Substitutions in a minibinder against a bacterial 4Fe-4S ferredoxin

The starting design was a helical minibinder of 74 residues, modelled against a bacterial 4Fe-4S ferredoxin.

Target sequence: MAEKLWEGIPRSEIPWYPTINLDLCNGCQSCIDTCPGDVYDWDEALGHPIVARPENCVVYCMGCAKGCPEEAITFPNKDEIVALVKQLRVKYAVS

Starting binder sequence: SPADFARAVGDKMREAVRKSGAKSDVPKIDVVQEVAHPAMQRIKRALKGNPELRDMAMDMVYEAAGKVIMEIID

Structure prediction before any mutation:
Amino acid sequence: MAEKLWEGIPRSEIPWYPTINLDLCNGCQSCIDTCPGDVYDWDEALGHPIVARPENCVVYCMGCAKGCPEEAITFPNKDEIVALVKQLRVKYAVS
Amino acid sequence: SPADFARAVGDKMREAVRKSGAKSDVPKIDVVQEVAHPAMQRIKRALKGNPELRDMAMDMVYEAAGKVIMEIID
Repeated sequence: MAEKLWEGIPRSEIPWYPTINLDLCNGCQSCIDTCPGDVYDWDEALGHPIVARPENCVVYCMGCAKGCPEEAITFPNKDEIVALVKQLRVKYAVS
Repeated sequence: SPADFARAVGDKMREAVRKSGAKSDVPKIDVVQEVAHPAMQRIKRALKGNPELRDMAMDMVYEAAGKVIMEIID
């Protein structure tokens, strides 16, 4: 199975994807509508989104969190992800 | 064409970062995403009847944004 790459780095090594607080989520589906990467499925039975394809998340995109009316969606700290990407760039010999 | 559009979006990202006056990595990356996200939304709407071309154009914008981000953190 082909590994998805982001700038030569295996996408699976970059933990940039949304986390949904289901206690806050109101089921409006704004996150699904705005997502450019097809990250989400919808749980029909429970009425909330599923982060089905976290590795489809566009690295550094936060559009779903910005649009969430209940502020139920969080992302990792960007400074920490930048630091990790700098380390991974060396590991995979990208310049 | 998708390739021409993606190149134009990449150039717009670089110009926006330069004009922003941002001094550190995260604010510059935020500017890149402020350009990239609307561009991807336009592709989704404009090409919803042509999923193959839509996916190609989305991938090209994603790649263009990645290149600019790597220039920023270099």

The binder lay with its second and third helices against the target. Its central side chains covered a largely nonpolar surface formed by target W6, P36, V58 and Y60. On one side, binder H37, Q41 and K44 made hydrogen bonds to target residues D33 to C35. On the other, binder D25, D30 and D74 formed salt bridges with target K86, K78 and R89, respectively. All structures and binding effects described here were computed, and only experiments could confirm them.

1. The first mutant carried D74E at the binder's C-terminus, where the aspartate paired with target R89. Predicted affinity was essentially unchanged, and the start remained the working design. The glutamate only grazed the arginine, suggesting that a nearby negative charge could serve without a close salt bridge.

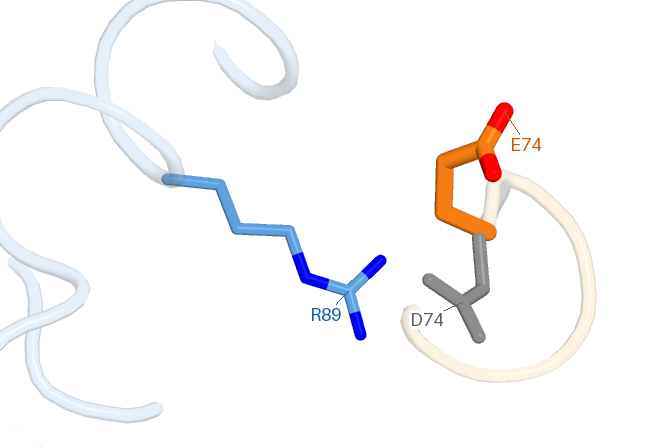
Binder D74E beside target R89, with the old side chain in gray, the new one in orange and the target in blue. Throughout, dashed lines are the polar contacts of just the one model drawn; the text counts only contacts that most of the models share.

2. Y62F removed the hydroxyl from a helix 3 tyrosine that rested against target K4, W6 and V58. The substitution was predicted to be tolerated, but was not kept. The phenylalanine touched target P36 and V58, while binder H37 lost its hold on target T34 and P36. An aromatic ring alone apparently sufficed in this setting.

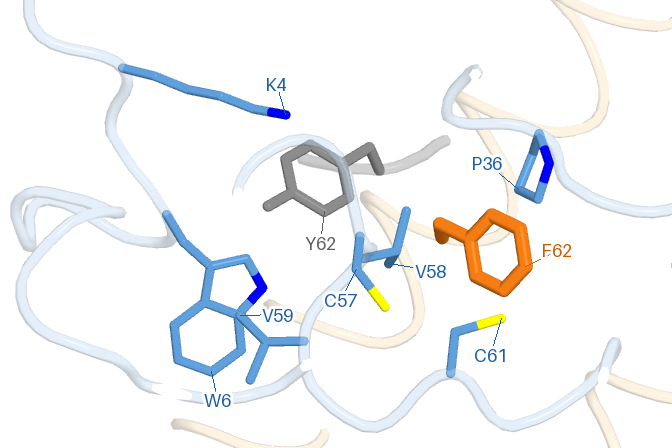
Binder Y62F among target K4, W6, P36 and V58.

3. I29V shortened a helix 2 side chain that lay against target Y60. Predicted binding was about as strong as before, and isoleucine stayed. Valine still reached that tyrosine, so the smaller branched side chain seemed to do the same job.

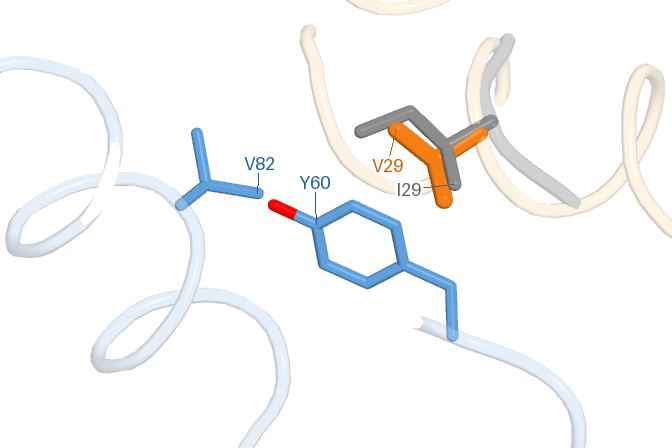
Binder I29V with target Y60 and V82.

4. In helix 2, V26Y replaced a valine that touched target K78 and D79. Predicted affinity fell sharply. The tyrosine met target D79 and V82 instead, and binder D25 lost contact with that valine. The ring was probably too bulky for the site.

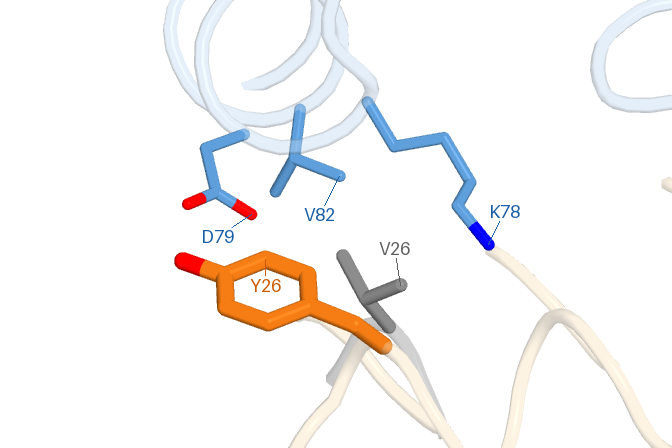
Binder V26Y near target K78, D79 and V82.

5. I29Q put an amide where isoleucine had met target Y60. Predicted binding was weaker. The glutamine left the ring and formed hydrogen bonds with target K78 and D79, while binder D25 lost its salt bridge to target K86. The new polar bonds apparently did not repay the loss of nonpolar contact and charge pairing.

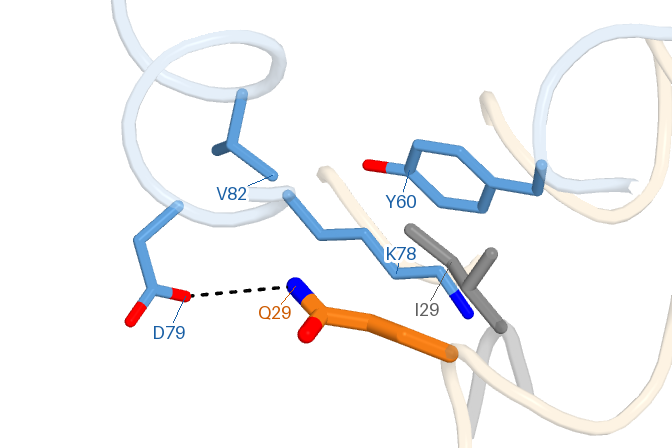
Binder I29Q with target Y60, K78, D79 and V82.

6. D74F exchanged the acidic partner of target R89 for an aromatic residue. Predicted affinity decreased. The ring lay against target K86 and R89, but the salt bridge was gone, as was the backbone hydrogen bond from binder M70 to that arginine. Since glutamate had been tolerated, the terminus seemed to favor negative charge.

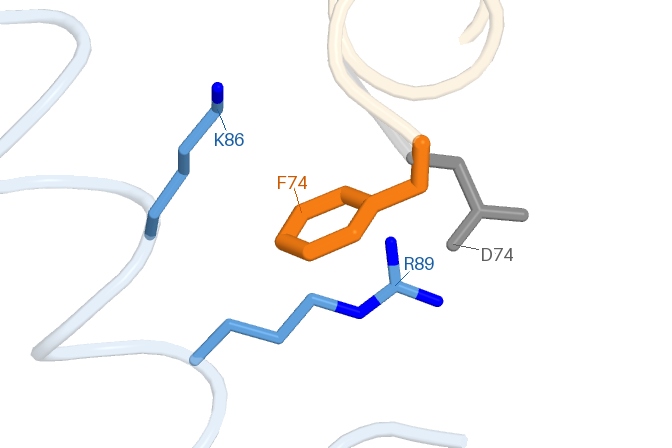
Binder D74F beside target K86 and R89.

7. D30W placed tryptophan in helix 2, where aspartate had formed a salt bridge with target K78. This was predicted to be damaging. The indole touched target K66 and K78, and binder H37 lost its hydrogen bond to target T34. Contact with the lysines was probably a poor replacement for a complementary charge.

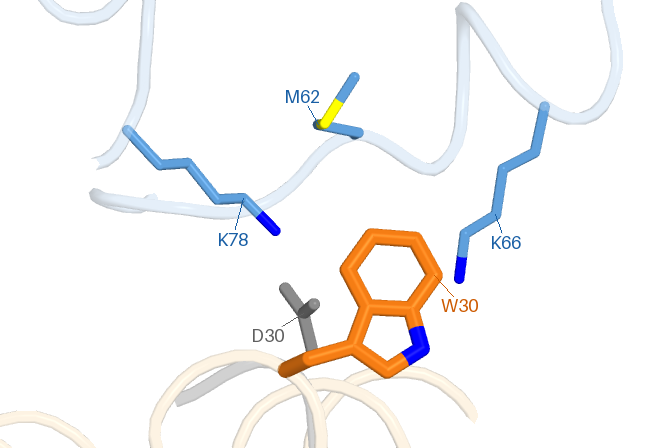
Binder D30W with target M62, K66 and K78.

8. I73Q altered the end of helix 3, where isoleucine leaned on target K86. Predicted affinity rose, and this mutant became the working design. Glutamine kept the lysine contact. Elsewhere, binder Y62 gained a hydrogen bond to the backbone of target V59, and the backbone of binder K67 lost its bond to target E7. An amide may have suited this charged edge better, though the local contacts did not establish why.

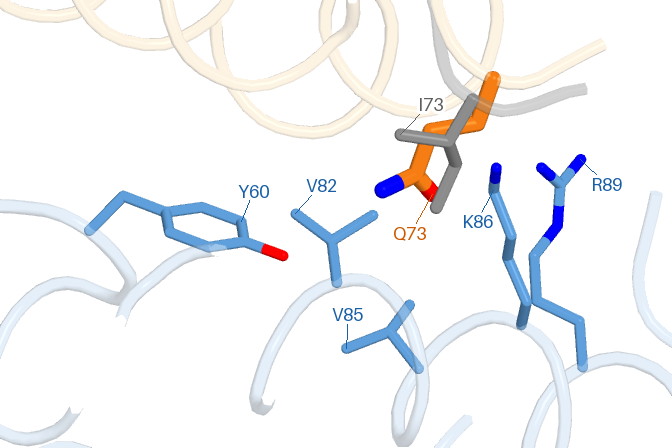
Binder I73Q among target V82, V85, K86 and R89.

9. I29F introduced a ring in place of the isoleucine adjoining target Y60. Compared with the new working design, predicted binding was much weaker. Phenylalanine reached target Y60 and V82, but binder D25 lost that valine, and hydrogen bonds shifted across the interface, with binder Y62 and M70 losing theirs. A large ring here probably disturbed the seating of both helices.

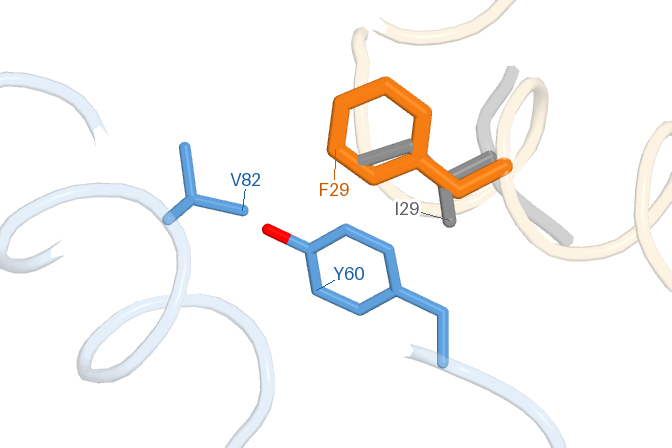
Binder I29F with target Y60 and V82.

10. Y62M replaced the tyrosine that now touched target W6 and V58 and bonded to the backbone of target V59. Predicted affinity fell. Methionine retained only the V58 contact, and binder M40 lost touch with that same target residue. Given the tolerance for phenylalanine, the missing ring was the likelier cause than the missing hydroxyl.

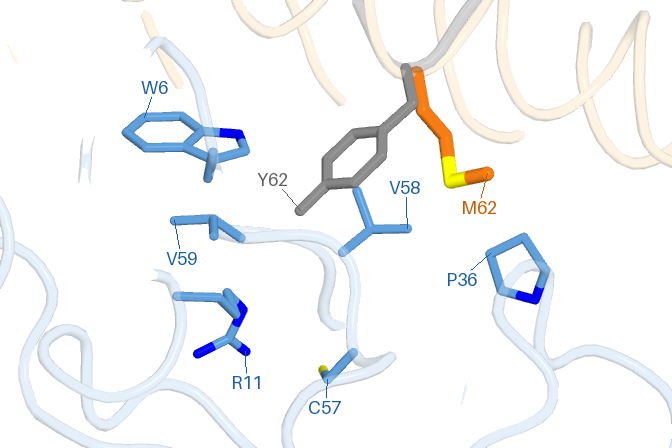
Binder Y62M near target W6, P36, V58 and V59.

11. V26E brought an acid to the position next to target K78 and D79. A large decrease in predicted affinity followed. Glutamate still touched the lysine but sat close to the aspartate, where like charges probably repelled. Together with the tyrosine mutant, this pointed to a site suited to a small, uncharged side chain.

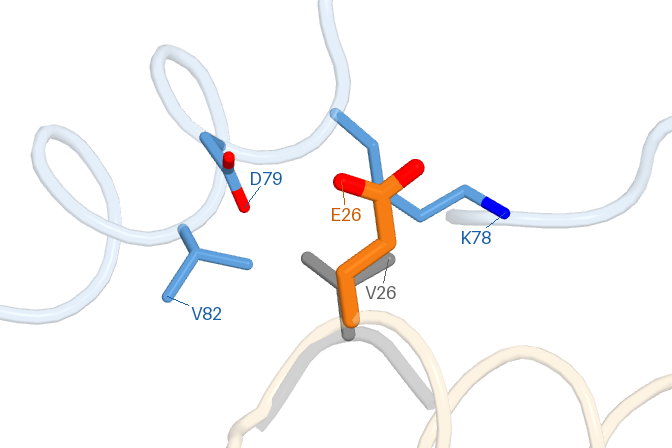
Binder V26E near target K78, D79 and V82.

12. A65Q lengthened a helix 3 residue that had made no consistent contact with the target. The substitution was predicted to be advantageous and joined I73Q in the working design. The glutamine formed hydrogen bonds with target W6 and the backbone of target V59. It likely helped by reaching polar groups beyond alanine's range while leaving existing contacts intact.

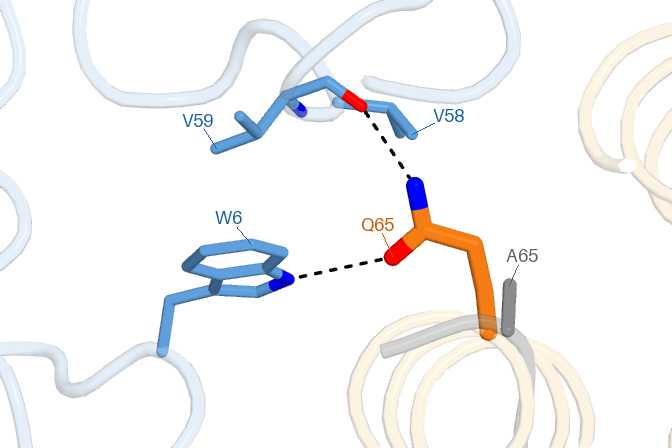
Binder A65Q with target W6, V58 and V59.

13. Q33F replaced a helix 2 glutamine that rested on target Y60. Predicted affinity fell steeply. The ring touched target V58, Y60 and C61, but binder Y62 and Q65 lost their hydrogen bonds to the target. The wider nonpolar contact seemed to come at the expense of the neighboring polar network.

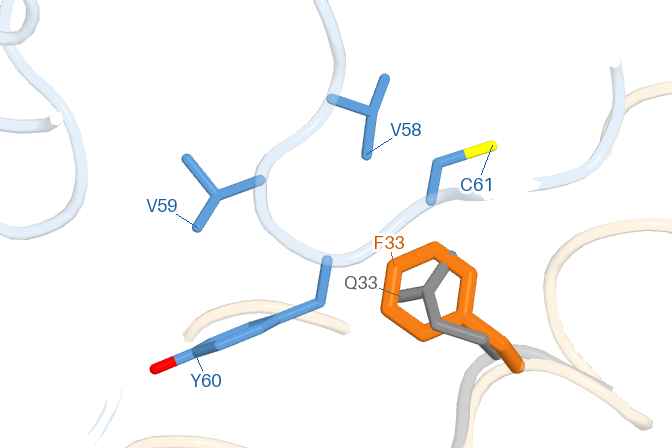
Binder Q33F against target V58, V59, Y60 and C61.

14. Further along helix 2, Q41M changed a glutamine in contact with target T34. Predicted affinity held about level, and the substitution was not retained. Methionine touched target P36 as well, and binder H37 gained a hydrogen bond to the target backbone at T34, while binder K44 lost its bond at target D33. These changes may have cancelled out.

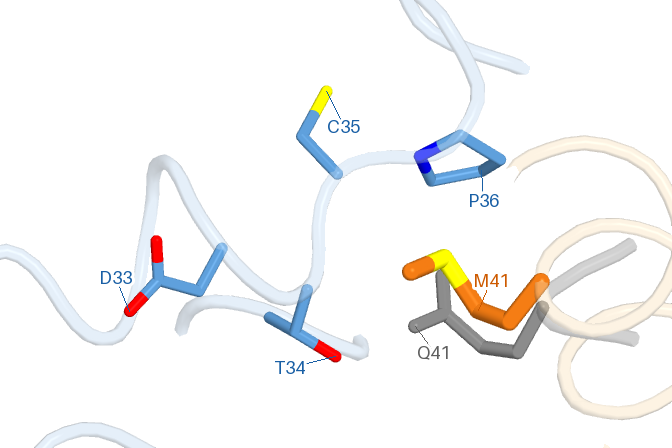
Binder Q41M beside target D33, T34, C35 and P36.

15. K67M removed the charge from a helix 3 lysine that only brushed target E7. Predicted binding was neither clearly stronger nor weaker, so lysine stayed. Methionine made equally little contact, suggesting that this side chain contributed little to the interface.

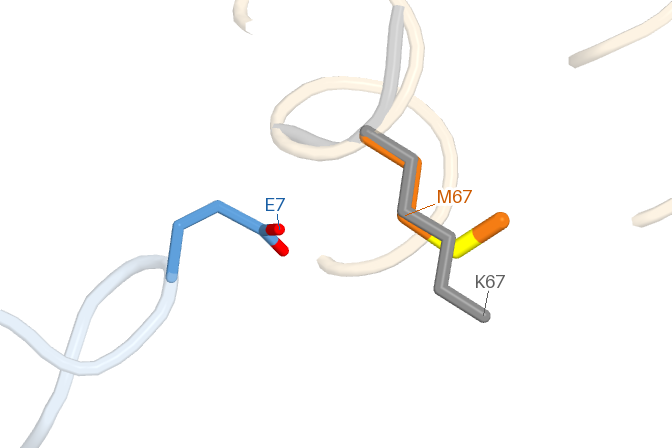
Binder K67M near target E7.

16. Y62L put leucine in place of the tyrosine that engaged target W6, V58 and the V59 backbone. The mutant's predicted affinity decreased. Leucine touched only target V58, and binder Q65 lost its hydrogen bond to target W6. As with methionine, a nonpolar side chain apparently could not stand in for an aromatic one.

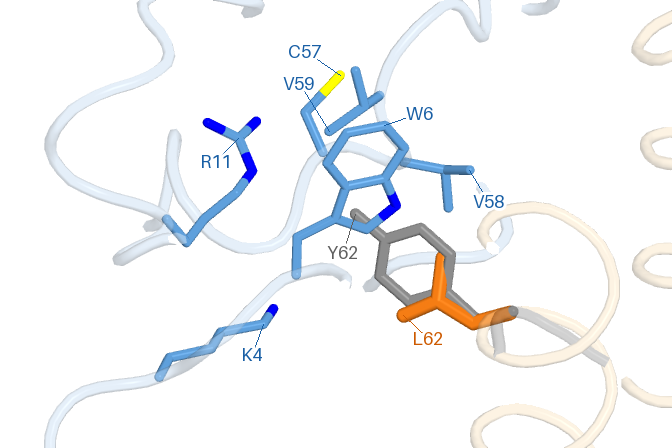
Binder Y62L among target K4, W6, V58 and V59.

The best design carried I73Q and A65Q. Its predicted binding was much stronger than that of the start, and its interface was modelled with confidence.

Final binder sequence: SPADFARAVGDKMREAVRKSGAKSDVPKIDVVQEVAHPAMQRIKRALKGNPELRDMAMDMVYEAQGKVIMEIQD

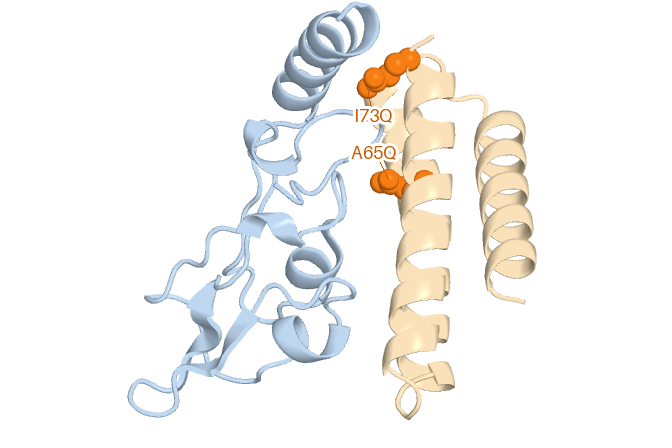
The final complex, with the target in pale blue, the binder in pale orange and binder Q65 and Q73 as orange spheres.

Overall, the predictions favored a closely fitted nonpolar center supported by hydrogen bonds and complementary charges. At binder position 62 they favored an aromatic ring against target V58, with glutamine at 65 reaching target W6 and the V59 backbone. Compact, branched side chains suited positions 26 and 29, the latter facing target Y60. Acids at 30 and 74 matched target K78 and R89, and glutamine was preferred to isoleucine at 73, beside target K86. Binder positions 41 and 67 tolerated methionine. Binder D25, H37, M40, K44, M58, I69 and M70 also formed part of the modelled interface but were not varied.

The predictions weighed most heavily against aromatic bulk at binder positions 26, 29 and 33, and against an acid at 26, next to target D79. They also disfavored an amide at 29, loss of the ring at 62, and aromatic replacements for the acids at 30 and 74.